Substitutions in a minibinder against a Trichomonas vaginalis DUF3447 protein

The binder covered a mostly helical surface of a DUF3447 domain-containing protein from Trichomonas vaginalis, where aromatic and aliphatic side chains lay among acidic and polar ones. The starting design had 66 residues and faced this surface mainly with the first of its two helices. All structures and binding effects described here were computed, not measured.

Target sequence: MSECLKYHDPNQVCMEHAIISHNIDFVTFLMNEYKLDISLYHCTVFKNLESFYVYFDQTNDINTCFAYSLKFNVTSLFEYFFSLGADIKAKNDCQQTALHCAADNNSKEMAEFLISHGANVNKKR

Starting binder sequence: NKARRRRRLRILYRLRIPVFYLKVFVHALSKEAKDEGEKEAVKAAKEFLDKAAKELAKKLKEAKNQ

Predicted complex (target, then binder):
Amino acid sequence: MSECLKYHDPNQVCMEHAIISHNIDFVTFLMNEYKLDISLYHCTVFKNLESFYVYFDQTNDINTCFAYSLKFNVTSLFEYFFSLGADIKAKNDCQQTALHCAADNNSKEMAEFLISHGANVNKKR
Amino acid sequence: NKARRRRRLRILYRLRIPVFYLKVFVHALSKEAKDEGEKEAVKAAKEFLDKAAKELAKKLKEAKNQ
Repeated sequence: MSECLKYHDPNQVCMEHAIISHNIDFVTFLMNEYKLDISLYHCTVFKNLESFYVYFDQTNDINTCFAYSLKFNVTSLFEYFFSLGADIKAKNDCQQTALHCAADNNSKEMAEFLISHGANVNKKR
Repeated sequence: NKARRRRRLRILYRLRIPVFYLKVFVHALSKEAKDEGEKEAVKAAKEFLDKAAKELAKKLKEAKNQ
């Protein structure tokens, strides 16, 4: 199939290409002009933090962004969303909790943070 | 004018991204602040960034409605 045919179709494939290429101007253009959705999955796979933020800016979806933030393996990012009131049990679009994502990344720091805050919340309330 | 509106939106999104990065960074610093002077500096930075984010959000909303 021709790449030109994919490019001329204003669908999610065009948005995925924009995310993969880290073309933030094209991402925001597709979002505003064609109402295409930013795929958080592709943001995490291709380490596109700019597009991830644009998703959060437009949706204010604290819980989903928290669940996906752990796949970036940046401790300060998920802690930021937690400080905004994210539900530690929140699941991403793939039905993974933050703890599942920490296990996938082999991150002891993230797992320790999640366990300590999950255990403390359950014991106190 | 669509071209002017598109250029304005592009600039506004580009301005909002570093504000978000700074808010994340300042939050991380708040965990490291120990004395009252350090805590006051972090609080001032957070308040400044919150104000900047609100102003840019307002301008973005206005630009989308044009």

Each mutant was built on and compared with the template, meaning the best design so far, which was initially the starting binder.

In H27W+K64Q, the binder's His27 had rested against target Glu79 and Tyr80, and its Lys64 had hydrogen-bonded to target Gln58. Relative to the template, the predicted interaction was neither stronger nor weaker. Trp27 also reached target Ser83 and Gln64 added a hydrogen bond to target Asn32, but contacts lost by binder Tyr13 and Lys23 may have offset these gains. Neither substitution was kept.

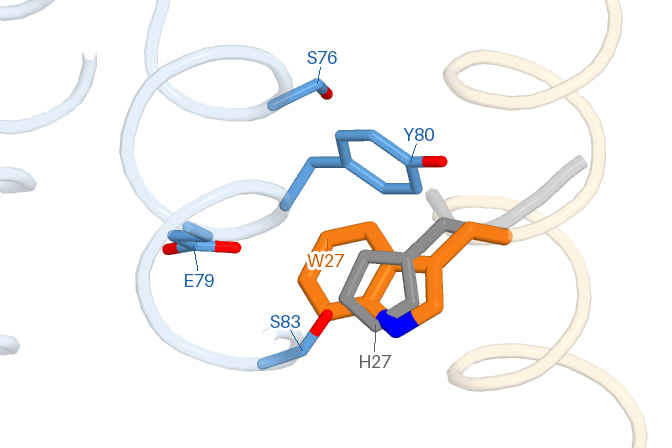
H27W is shown with the old side chain in gray, the new one in orange, and target Ser76, Glu79, Tyr80 and Ser83 in blue. These views use one predicted model apiece and draw its polar contacts as dashes; the text goes by what most predictions agree on, which may be fewer bonds.

Y21R+H27F replaced the same histidine along with binder Tyr21, which had touched target Leu49 and hydrogen-bonded to the backbone of Glu50. Our model estimated that the pair boosted binding. Arg21 lay against target Tyr53, Phe27 spanned Ser76, Glu79, Tyr80 and Ser83, and binder Phe20 gained contact with target Phe56. A nonpolar ring may have covered the patch around Tyr80 better than histidine, although neither substitution was tested alone. This mutant became the template.

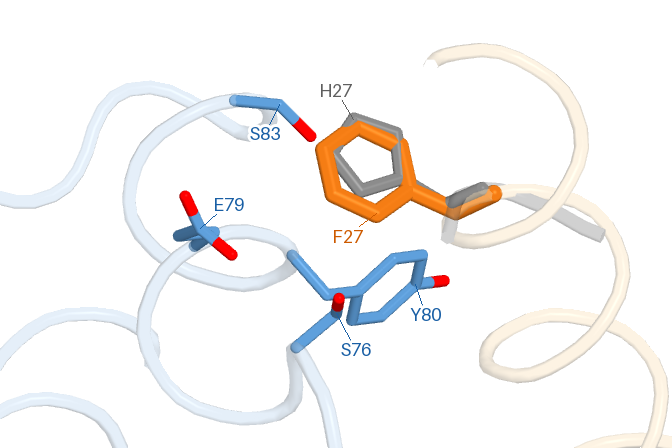
H27F is shown with target Ser76, Glu79, Tyr80 and Ser83.

I17H+F27Y altered that phenylalanine and binder Ile17, which had nestled among target Ile24, Glu50 and Val54. Introducing the pair greatly decreased predicted affinity, and it was discarded. His17 retained only Glu50, Tyr27 lost Ser76, and binder Tyr13 parted from target Gln58. Both new side chains were more polar, and the loss of aliphatic packing at position 17 was a plausible contributor.

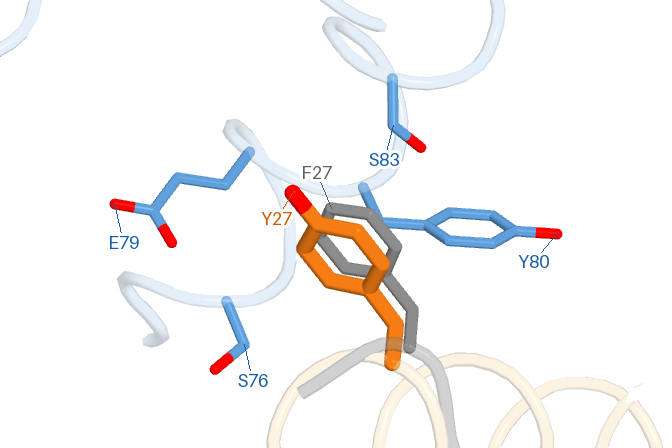
F27Y is shown with target Ser76, Glu79, Tyr80 and Ser83.

In R10N+P18Q, binder Arg10 had leaned on target Asp25, while Pro18 had no stable partner. The mutant gained affinity in the model and became the template. Asn10 still met Asp25 and Gln18 grazed target Glu50, while binder Tyr13 lost contact with Val54 and its hydrogen bond to Gln58. These contacts did not explain the gain, but removing a mid-helix proline may have steadied the binding helix.

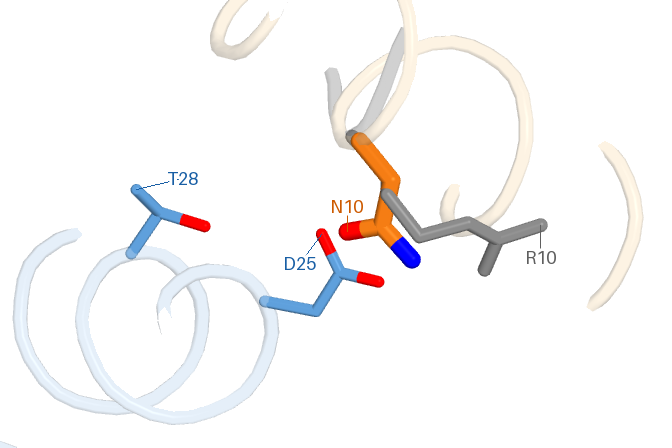
R10N is shown with target Asp25 and Thr28.

R21Y+V24T changed binder Arg21, which adjoined target Tyr53, and Val24, which sat against target Leu77 and Tyr80. The pair made the predicted interaction weaker than the template's and was dropped. Tyr21 returned to Leu49, Thr24 lost Leu77, and binder Phe20 lost Phe56. Threonine resembles valine in shape, so its hydroxyl may have been unwelcome at this hydrophobic site, though the reversion at position 21 could also have contributed.

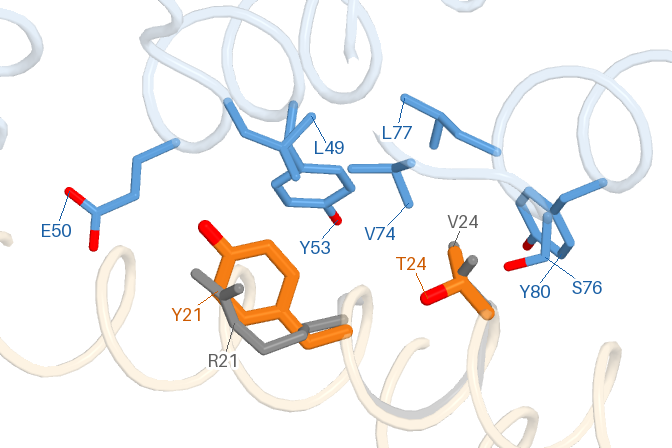
R21Y+V24T is shown with target residues including Leu49, Tyr53, Leu77 and Tyr80.

In I17R+L60F, binder Ile17 had contacted target Ile24, Glu50 and Val54, and Leu60, on the second helix, had only brushed Gln58. Our model estimated that binding diminished, so the template stood. Arg17 kept the old partners, added Tyr53 and formed a salt bridge with Glu50. Phe60 pressed against Gln58, which lost its hydrogen bond to binder Lys64, and binder Asn10 left Asp25. Partly burying a charge, or crowding Gln58, may have cost more than the salt bridge returned.

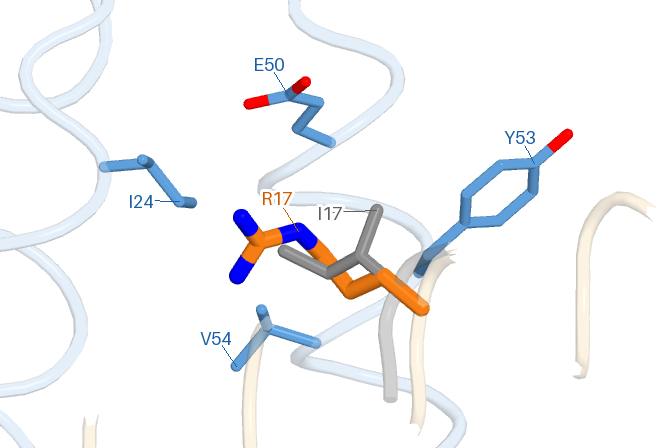
I17R is shown with target Ile24, Glu50, Tyr53 and Val54.

I17V+Q18L shortened the same isoleucine and replaced binder Gln18, which had lightly touched target Glu50. Introducing the pair left predicted affinity about unchanged, and it was not adopted. Val17 met Glu50 and Tyr53 but no longer Ile24 or Val54, and Leu18 had no lasting contact. Position 17 apparently tolerated a smaller residue that stayed aliphatic, and position 18 did not seem to need glutamine itself.

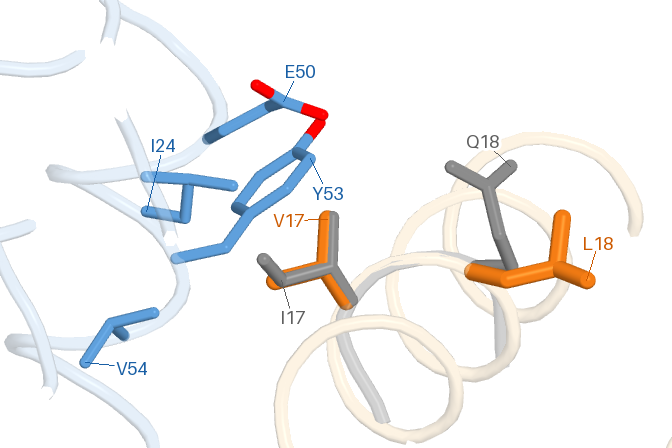
I17V+Q18L is shown with target Ile24, Glu50, Tyr53 and Val54.

V24L+L60P replaced binder Val24, beside target Leu77 and Tyr80, and Leu60, at the edge of Gln58. The mutant lost affinity in the model and was set aside. Leu24 additionally reached target Tyr53, but binder Phe20 lost Phe81, Pro60 made no stable contact, and the Lys64 hydrogen bond to Gln58 disappeared. Leucine may have crowded Phe20, or proline may have distorted the second helix.

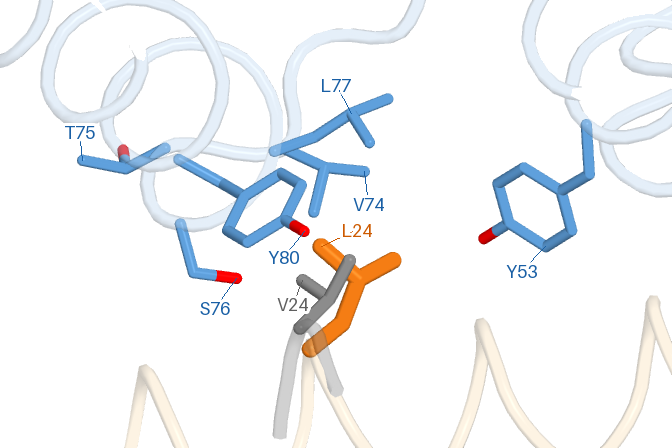
V24L is shown with target residues including Tyr53, Leu77 and Tyr80.

In R6L+N10R, binder Arg6 had lain on target Phe29, and Asn10 on Asp25. The predicted interaction was about as strong as that of the template, which was retained. Leu6 touched Phe29 and Glu33, and Arg10 touched Asp25 without forming a salt bridge. Restoring arginine at no evident cost suggested that the earlier gain owed more to removing Pro18, though no mutant isolated that change.

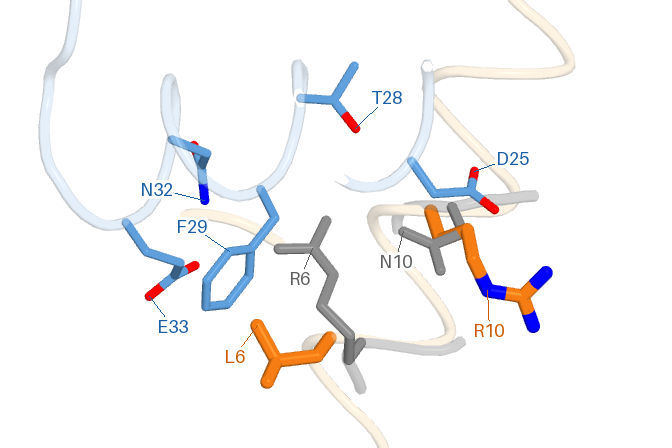
R6L+N10R is shown with target residues including Asp25, Phe29 and Glu33.

R6F+V24I again varied the binder residue facing target Phe29, together with the valine facing Leu77 and Tyr80. Our model estimated no real change in binding, and neither substitution was carried forward. Phe6 met Phe29 and Glu33, with no apparent benefit from pairing aromatic rings. Ile24 preserved valine's contacts, probably because it is likewise nonpolar and beta-branched.

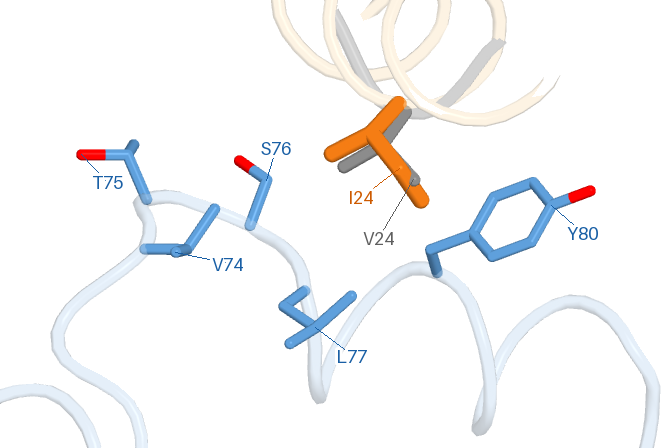
V24I is shown with target residues including Leu77 and Tyr80.

R21S+V24I combined that valine substitution with a change to binder Arg21, the neighbor of target Tyr53. Introducing them left predicted affinity essentially where it was, and the template remained. Ser21 only skimmed Tyr53, Ile24 again met Leu77 and Tyr80, and binder Lys31 reached target Glu79. The long arginine side chain therefore seemed dispensable, which pointed toward Phe27 in the earlier Y21R+H27F gain without proving it.

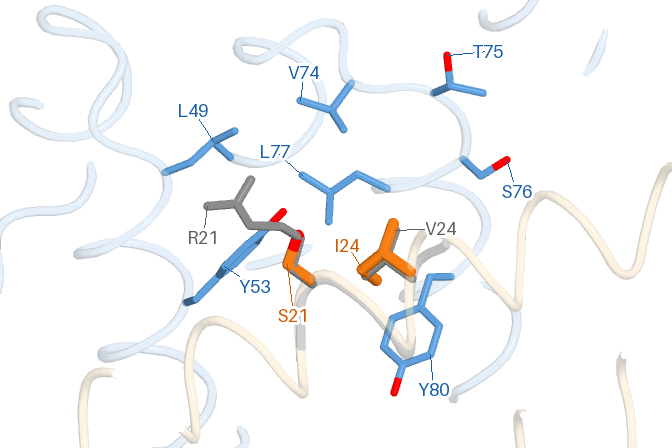
R21S+V24I is shown with target residues including Tyr53, Leu77 and Tyr80.

In N10R+Y13R, binder Asn10 had contacted target Asp25, and Tyr13 had covered Thr28 and Met31. The mutant lost a great deal of predicted affinity and was rejected. Arg10 stayed at Asp25, while Arg13 touched Thr28 and Asn32 but not Met31. The binder also lost its Arg5 salt bridge to Glu33, its Arg6 contact with Phe29 and its Lys64 hydrogen bond to Gln58. Since N10R had been tolerated alongside R6L, removal of the tyrosine ring was the likelier cause.

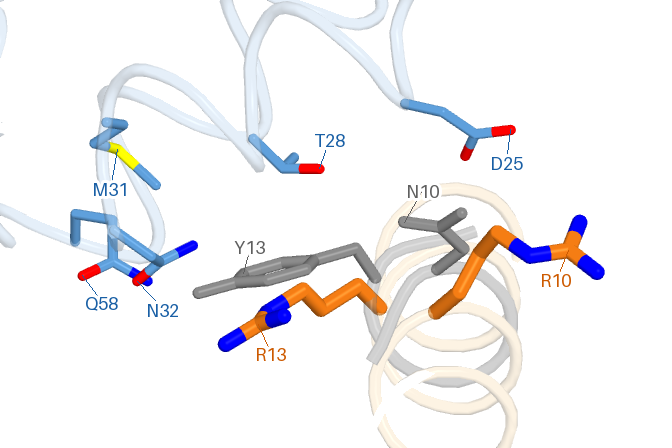
N10R+Y13R is shown with target Asp25, Thr28, Met31, Asn32 and Gln58.

F27G+L60F replaced binder Phe27, which spread over target Ser76, Glu79, Tyr80 and Ser83, and Leu60, which skirted Gln58. Relative to the template, the predicted interaction was far weaker, and the pair was not kept. Gly27 made no stable contact, Phe60 merely grazed target Asn32, and binder Phe20 and Lys64 lost Phe56 and Gln58, respectively. Glycine both removed a broad packing surface and probably loosened the helix, although L60F, present in another weakened mutant, may have shared the blame.

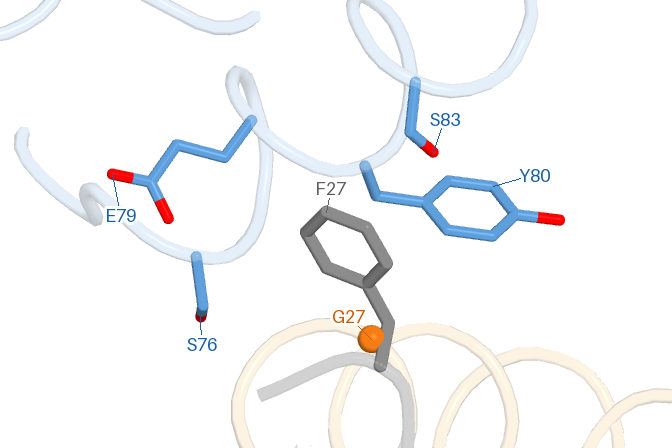
F27G is shown with target Ser76, Glu79, Tyr80 and Ser83.

In F20M+L60I, binder Phe20 had sat among target Tyr53, Phe56, Tyr80 and Phe81, with Leu60 marginally touching Gln58. Our model estimated that binding stayed about the same, leaving the template in place. Met20 kept all those partners but Phe81, Ile60 had none, and binder Lys64 moved its hydrogen bond to target Asn32. Flexible, nonpolar methionine evidently could stand in for a ring within this aromatic cluster.

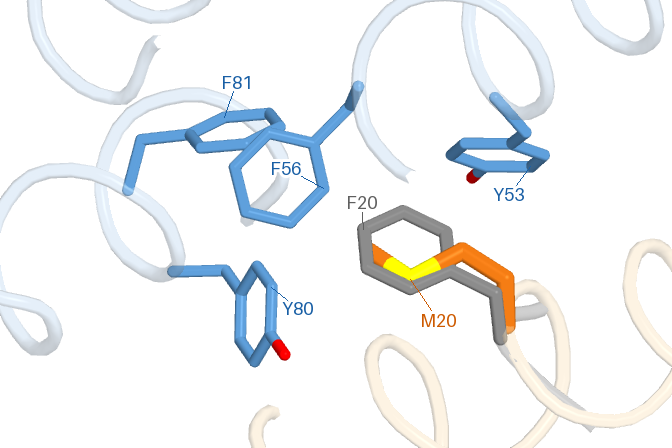
F20M is shown with target Tyr53, Phe56, Tyr80 and Phe81.

V24N+A28L changed binder Val24, against target Leu77 and Tyr80, and Ala28, faintly touching Thr75 and Ser76. Introducing the pair decreased predicted affinity, and it was discarded. Asn24 kept Leu77 and hydrogen-bonded to Ser76 but lost Tyr80, while Leu28 settled against Ser76. As with threonine, a polar residue at position 24 may have been a poor exchange for hydrophobic packing, though the added bulk at position 28 could not be excluded.

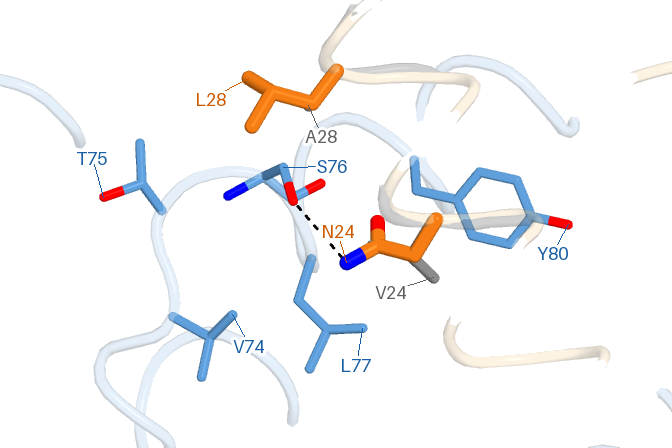
V24N+A28L is shown with target residues including Thr75, Ser76, Leu77 and Tyr80.

R6L+K54A replaced binder Arg6, next to target Phe29, and Lys54, which had no persistent target contact. The mutant kept its predicted affinity but did not displace the template. Leu6 maintained the Phe29 contact and Ala54 stayed clear of the target, suggesting that neither positive charge was needed.

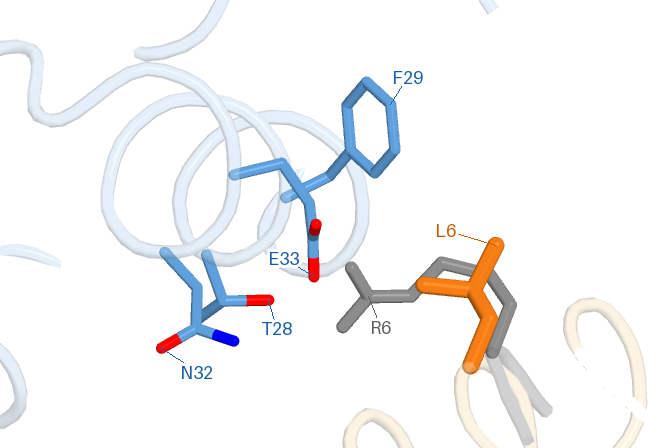
R6L is shown with target Thr28, Phe29, Asn32 and Glu33.

The best design overall carried R10N+P18Q+Y21R+H27F. It was predicted to bind far better than the starting design, with a confidently modelled interface.

Final binder sequence: NKARRRRRLNILYRLRIQVFRLKVFVFALSKEAKDEGEKEAVKAAKEFLDKAAKELAKKLKEAKNQ

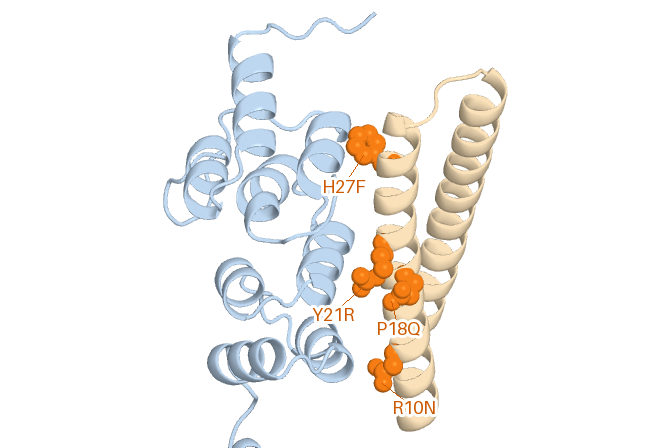
The whole final complex is shown with the target in pale blue, the binder in pale orange, and side chains that differ from the start as orange spheres.

With the caveat that substitutions were always paired, the predictions favored a largely nonpolar stripe along the binder's first helix. It comprised tyrosine at position 13 over target Thr28 and Met31, isoleucine or valine at 17 near Glu50, phenylalanine or methionine at 20 in the aromatic cluster, valine or isoleucine at 24 against Leu77 and Tyr80, and phenylalanine at 27 beside Tyr80. Binder Arg5, Arg14 and Arg16 formed flanking salt bridges with target Glu33, Asp25 and Asp57, but were never varied. Positions 6, 10, 21 and 54 appeared permissive. The predictions argued against arginine at 13, polar or charged residues at 17 and 24, glycine at 27 and proline within either helix, and less clearly against leucine at 24, tyrosine at 27 and phenylalanine at 60. An added hydrogen bond or salt bridge was not enough to improve predicted binding when it came with the loss of a nonpolar side chain from the stripe.